The target was a PhoU domain-containing protein from Nitrosarchaeum.

Target sequence: MSQIQSVENHGLNSTYFKSSFEQAHSKISDLEICLHKLYHKENEIFDRIVLAIKSNDNAQSIMLASELVRIRILKRNICVALELVYRYNTIHTY

Starting minibinder: ETAKELFDDIEKIVLGAGPPDSVIDAFRRLRKAALNPEKTTPQTILKLFIEYLQAFYDRVAPYIN

The two are predicted to dock like this:
């Protein structure tokens, strides 16, 4: 009987479970990248709105404001998805 | 914080964010499995997490490219 956390031959089950777990990590990383890109895009759109307002370009200002709202909604959606994962992982990490 | 408290809190946020029904459905399937662990397996819970994350990714990915 081994007390050491042995490298027991759980290889097949561990490989299957690890593959699914790695897929979850990949998806989390994809979402984190999406969130980073959305923050960057939000900053770019905001700056363009400021310039459009200074230029009295109402059509462009309205179009960019609509795009900004859409980006903020998408950011909120991703933040919600990641919050569940982060908090669930905290509960079950230990 | 219990798992129930966590999922209750997140459900309020999900509903407030206005995601499509596919996202809400994926969340609710995950919640059901996670809160009834005696009736499911860790592999099923993990699969449902992947589906939940995939649903959000599918919503957002077209706007990132």
């Amino acid at each position: 009987m081994s007390q050491i956390q042995s490298v027991e031959n759980h290889g097949l089950n561990s490989t299957y479970f690890k593959s699914s777990f790695e897929q979850a990590h990949s998806k989390i990383s994809d979402l984190e990248i999406c969130l980073h890109k959305l923050y960057h895009k939000e900053n770019e759109i905001f700056d363009r709105i400021v310039l459009a307002i200074k230029s009295n370009d109402n059509a462009q200002s309205i179009m960019l404001a609509s795009e900004l709202v859409r980006i903020r909604i998408l950011k909120r959606n991703i933040c919600v998805a990641l919050e569940l994962v982060y908090r669930y992982n905290t509960i079950h990490t230990y | 914080e219990t798992a129930k408290e966590l999922f209750d809190d997140i459900e309020k946020i999900v509903l407030g964010a206005g995601p499509p029904d596919s996202v809400i459905d994926a969340f609710r399937r995950l919640r059901k499995a996670a809160l009834n662990p005696e009736k499911t397996t860790p592999q099923t819970i993990l699969k449902l997490f992947i589906e939940y994350l995939q649903a959000f990714y599918d919503r957002v990915a077209p706007y990132i490219n």

All structures and binding outcomes here were predicted by computation, and none was measured experimentally.

## Mutant 1: I10L

With I10L, the binder was predicted to bind far less avidly than the starting design, which remained the current lead. In binder helix 1, I10 had rested against target E83 and L84, whereas the leucine mutant could not be placed reliably. The two side chains are the same size, so the position of the branch probably mattered.

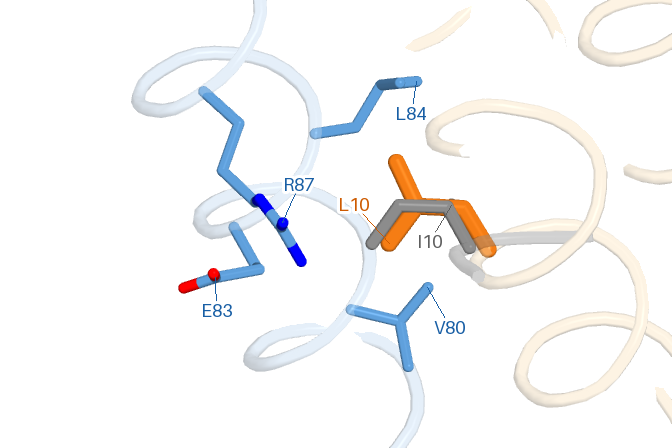
I10L with target V80, E83, L84 and R87, showing the old side chain in gray, the new in orange and target residues in blue. These views use one predicted model apiece and draw its polar contacts as dashes; the description keeps to bonds found in a majority of the models.

## Mutant 2: L6I

L6I rendered the binder less potent in predicted binding and was dropped. L6, in helix 1, had nestled among target L84, R87, Y88 and I91. No dependable complex emerged with isoleucine, whose branch nearer the backbone may have fitted this largely nonpolar patch poorly.

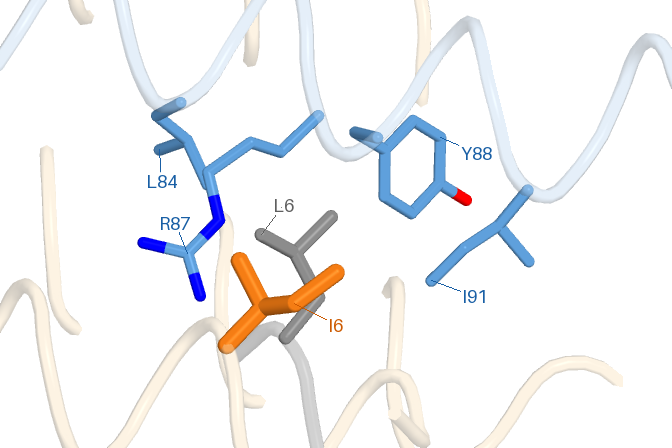
L6I with target L84, R87, Y88 and I91.

## Mutant 3: Y52W

The Y52W change badly hurt predicted binding and was rejected. From helix 3, Y52 had contacted target A81 and L84 and hydrogen-bonded to the backbone of target V80. The mutant's placement was uncertain, perhaps because the larger indole could not fit so close to the target helix.

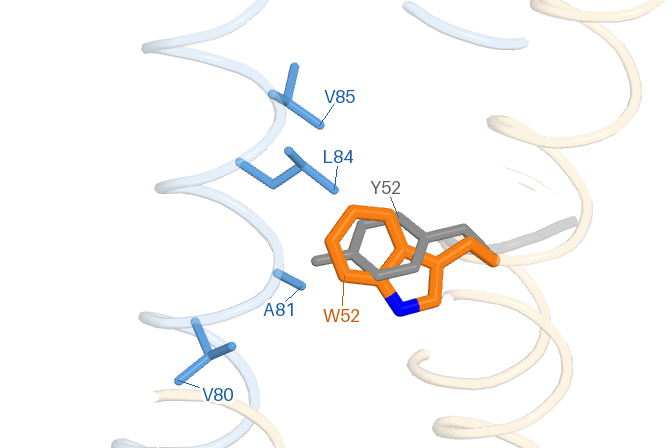
Y52W overlaid on the earlier pose, with target V80, A81, L84 and V85.

## Mutant 4: I13K

Compared with the current lead, I13K was predicted to bind far better, and it took over as the lead. I13, in helix 1, had contacted only target V80. Lysine preserved that contact and also lay against target E83, forming a salt bridge. This pairing apparently outweighed two like-charge approaches: binder K13 to target R87, and binder D9 to target E83.

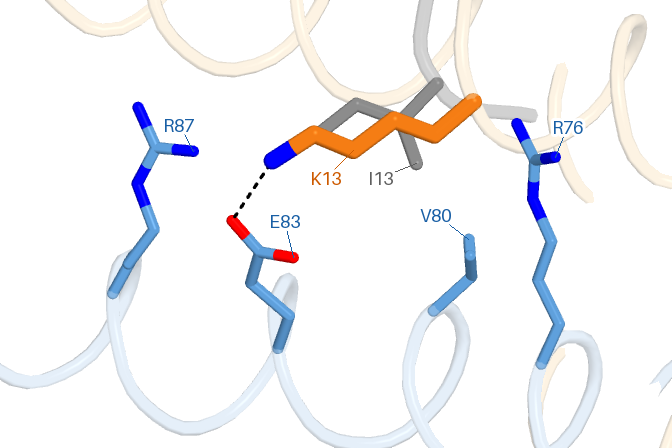
I13K with target R76, V80, E83 and R87.

## Mutant 5: I50L

The computed effect of I50L on binding was negative, so isoleucine stayed. In helix 3, I50 had covered target S20, Q23 and A24, but leucine missed S20. Binder Q54 also stopped packing against target K27. These losses seemed to outweigh a new backbone hydrogen bond between binder A17 and target N77.

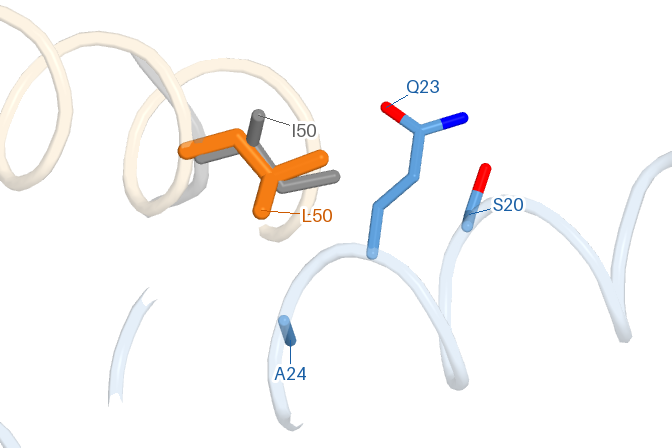
I50L with target S20, Q23 and A24.

## Mutant 6: Q54E

With Q54E, the binder was expected to bind much as before, and the mutation was not kept. On helix 3, a salt bridge replaced the hydrogen bond to target K27. Binder A17 and R59 gained contacts with target N77 and L74, respectively, while binder Y52 lost its hydrogen bond to target V80 and binder Y57 left target L31 and C34. Gains and losses may have cancelled.

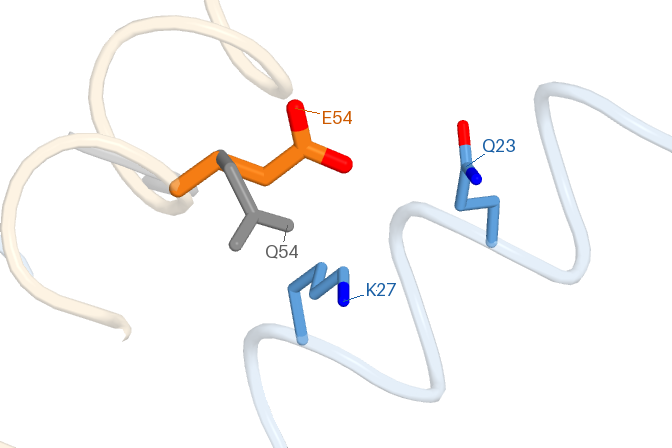
Q54E with target Q23 and K27.

## Mutant 7: Y52D

Y52D made the modelled binder far less potent at binding and was discarded. Tyrosine had lain against target A81 and L84, hydrogen-bonding to the target backbone at V80 and A81. The short, charged aspartate gave no trustworthy complex. Together with Y52W, this suggested a need for a ring of about tyrosine's size.

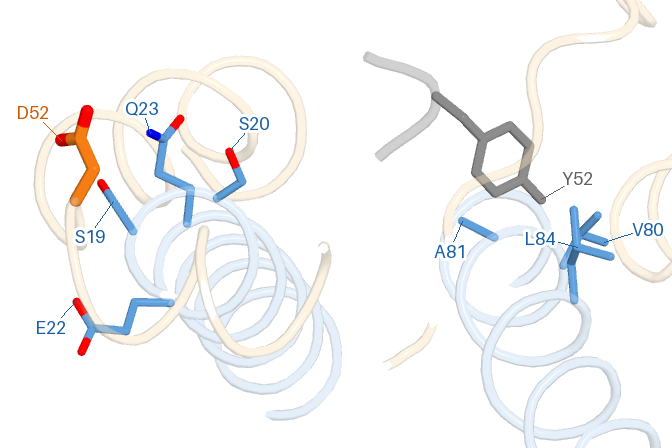
Y52D overlaid on the earlier pose, with target residues including V80, A81 and L84.

## Mutant 8: F7W

The F7W change hurt predicted binding and was dropped. Like phenylalanine, tryptophan reached from helix 1 to target L84 and Y88. However, binder E1 lost its salt bridge to target R87, binder F27 left target L84, and binder F49 exchanged target Y88 for A24. The extra bulk probably disturbed the surrounding fit.

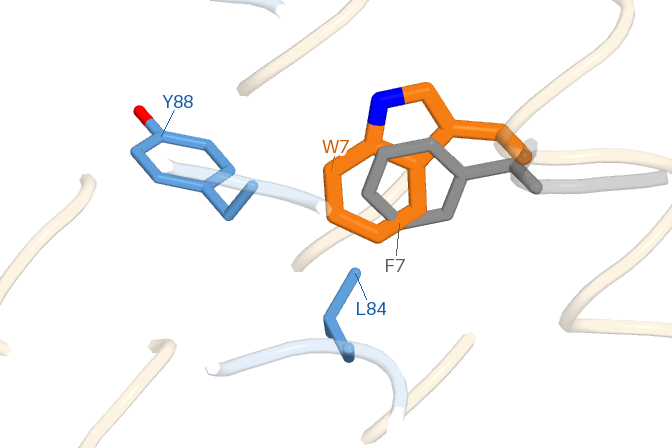
F7W with target L84 and Y88.

## Mutant 9: F7V

Set against the current lead, F7V was computed to bind far worse and was rejected. Without the ring that had met target L84 and Y88, the model found no convincing arrangement. Valine was presumably too small where tryptophan had been too large.

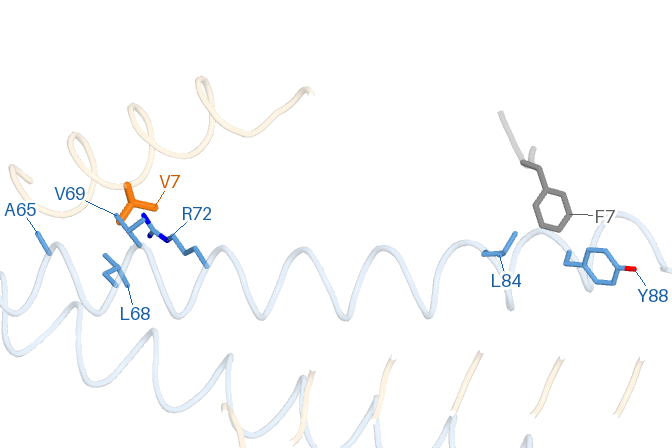
F7V overlaid on the earlier pose, with target residues including L84 and Y88.

## Mutant 10: K13Y

K13Y had a negative effect on predicted binding, so lysine stayed. Tyrosine still touched target V80 but gave up both the packing and the salt bridge with target E83. Isoleucine had likewise reached only V80, supporting the inference that lysine's advantage came from engaging E83.

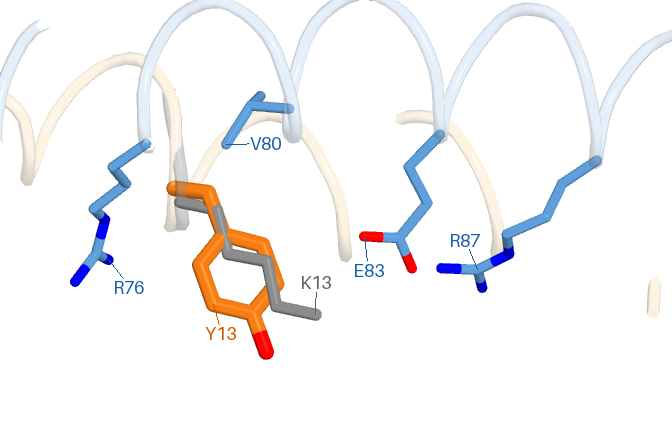
K13Y with target R76, V80, E83 and R87.

## Mutant 11: F56V

With F56V, the binder was predicted to bind more avidly, and the mutation joined I13K in the current lead. In helix 3, F56 had contacted target N77 and A81, whereas valine met N77 and I78. Binder A17 gained packing and a backbone hydrogen bond with target N77, and binder R59 reached target L74, although binder Y52 lost its hydrogen bond to target V80. The smaller side chain may have let nearby residues settle closer.

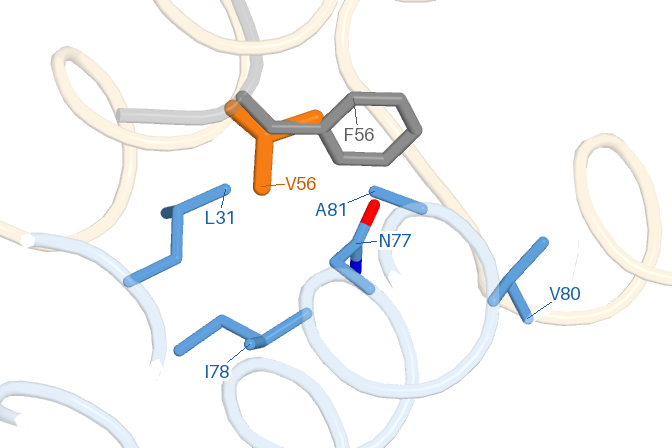
F56V with target L31, N77, I78, V80 and A81.

## Mutant 12: A17S

A17S left the modelled binder neither more nor less potent at binding and was not adopted. In helix 1, serine retained alanine's contact with target R76 and backbone hydrogen bond to target N77, losing only the packing on N77. The hydroxyl offered no evident benefit.

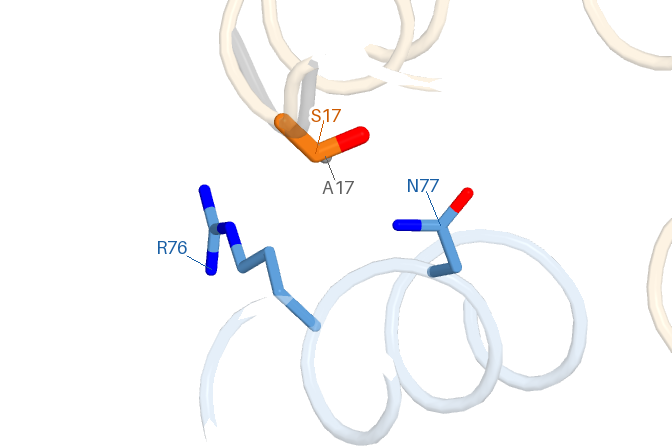
A17S with target R76 and N77.

## Mutant 13: F7V

The F7V change, now combined with F56V, severely hurt predicted binding and was again rejected. F7 had still leaned on target L84 and Y88, and valine once more left the binding geometry unresolved. The gain in helix 3 apparently could not compensate for the missing ring.

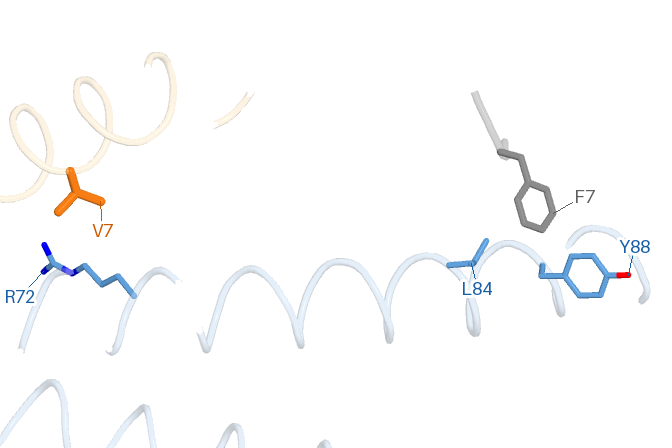
F7V overlaid on the earlier pose, with target R72, L84 and Y88.

## Mutant 14: I10V

In the predictions, I10V was judged about equivalent to the current lead, which kept isoleucine. Valine held on to target L84 but not E83, while binder V14 picked up target V80. Given the I10L result, this position seemed to prefer a beta-branched side chain.

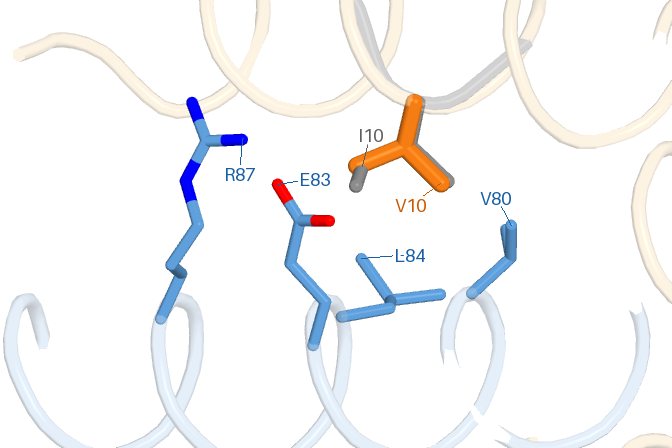
I10V with target V80, E83, L84 and R87.

## Mutant 15: V60E

The predicted effect of V60E on binding was negative, and it was dropped. From helix 3, both side chains contacted target C34, L74 and I78, so the likely cost was placing a charge in a nonpolar pocket. Binder V56 gained target A81, but the binder lost A17's hydrogen bond to target N77, Y57's contact with target K27 and R59's with target L74.

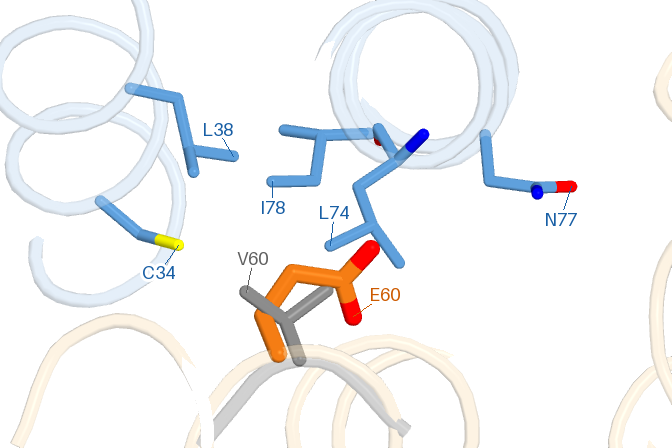
V60E with target C34, L38, L74, N77 and I78.

## Mutant 16: E1M

With E1M, the binder was expected to bind about as avidly as before, and the current lead stood. E1, in the N-terminal loop, had formed a salt bridge with target R87, while methionine only grazed target R87 and I91. That bridge therefore appeared to contribute little.

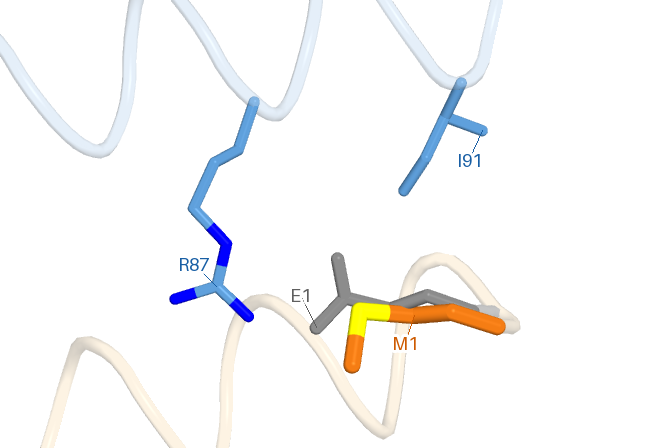
E1M with target R87 and I91.

## Mutant 17: F49I

F49I left predicted binding potency essentially unchanged and was not carried forward. In helix 3, F49 had spanned target L84, V85 and Y88. Isoleucine reached only Y88, and binder Y57 lost target K27. A new contact between binder I45 and target Y88 may have partly compensated, though the contacts did not fully explain the tolerance.

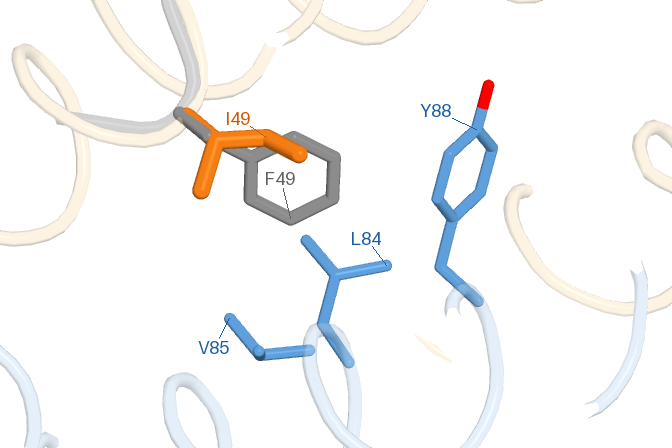
F49I with target L84, V85 and Y88.

## Mutant 18: D9R

The D9R change was roughly neutral for computed binding and was not kept. In helix 1, D9 had paired with target R87 while sitting near the like-charged target E83. Arginine paired with E83 instead, and binder K13 no longer packed against E83 or approached R87. Trading one salt bridge for another seemed an even exchange.

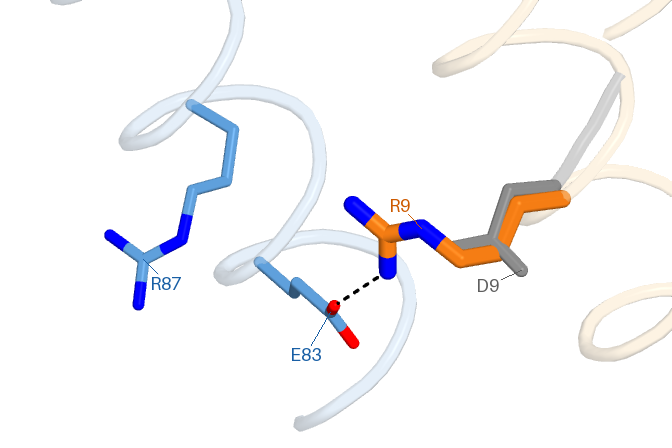
D9R with target E83 and R87.

## Mutant 19: V60W

Against the current lead, V60W was predicted to bind worse, so valine stayed. Tryptophan kept the contacts with target C34, L74 and I78 and added target L38, but binder I64 lost its own contact with L38. The large ring may have crowded out its neighbor.

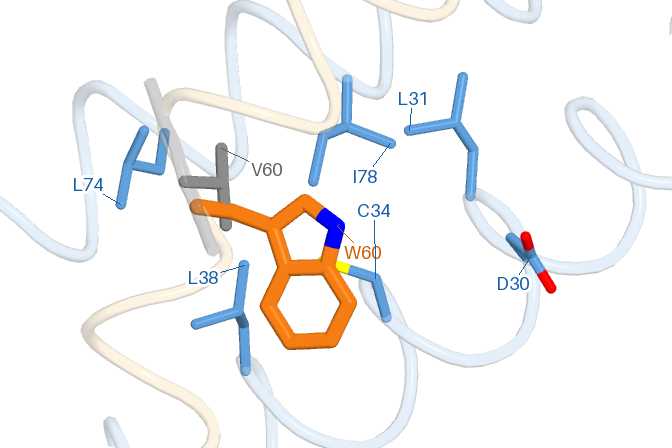
V60W with target D30, L31, C34, L38, L74 and I78.

## The best design

The best design overall carried I13K and F56V and was predicted to bind far better than the start.

Final sequence: ETAKELFDDIEKKVLGAGPPDSVIDAFRRLRKAALNPEKTTPQTILKLFIEYLQAVYDRVAPYIN

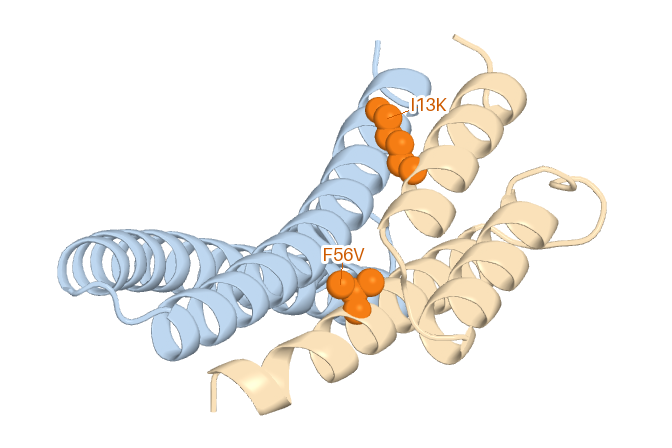
The final complex, with the target in pale blue, the binder in pale orange and the side chains changed by I13K and F56V as orange spheres.

## What the target wanted from a binder

The predictions favored closely fitted hydrophobic side chains around target L84 and Y88: leucine at binder position 6, phenylalanine at 7, beta-branched isoleucine or valine at 10, and tyrosine at 52. Beside this patch they favored lysine at 13, which could lie along target V80 and pair with target E83.

Along binder helix 3, they preferred isoleucine at 50 against target S20, Q23 and A24, and compact valines at 56 and 60 against the target surface formed by C34, L74, N77 and I78. Binder positions 1, 9, 17, 49 and 54 each tolerated the one alternative tried, without gain.

The predictions argued against tryptophan at binder positions 7, 52 and 60, acidic residues at 52 and 60, valine at 7, and isoleucine or tyrosine at 13. Even swaps between leucine and isoleucine at 6, 10 and 50 weakened predicted binding, suggesting that hydrophobicity needed a matching shape.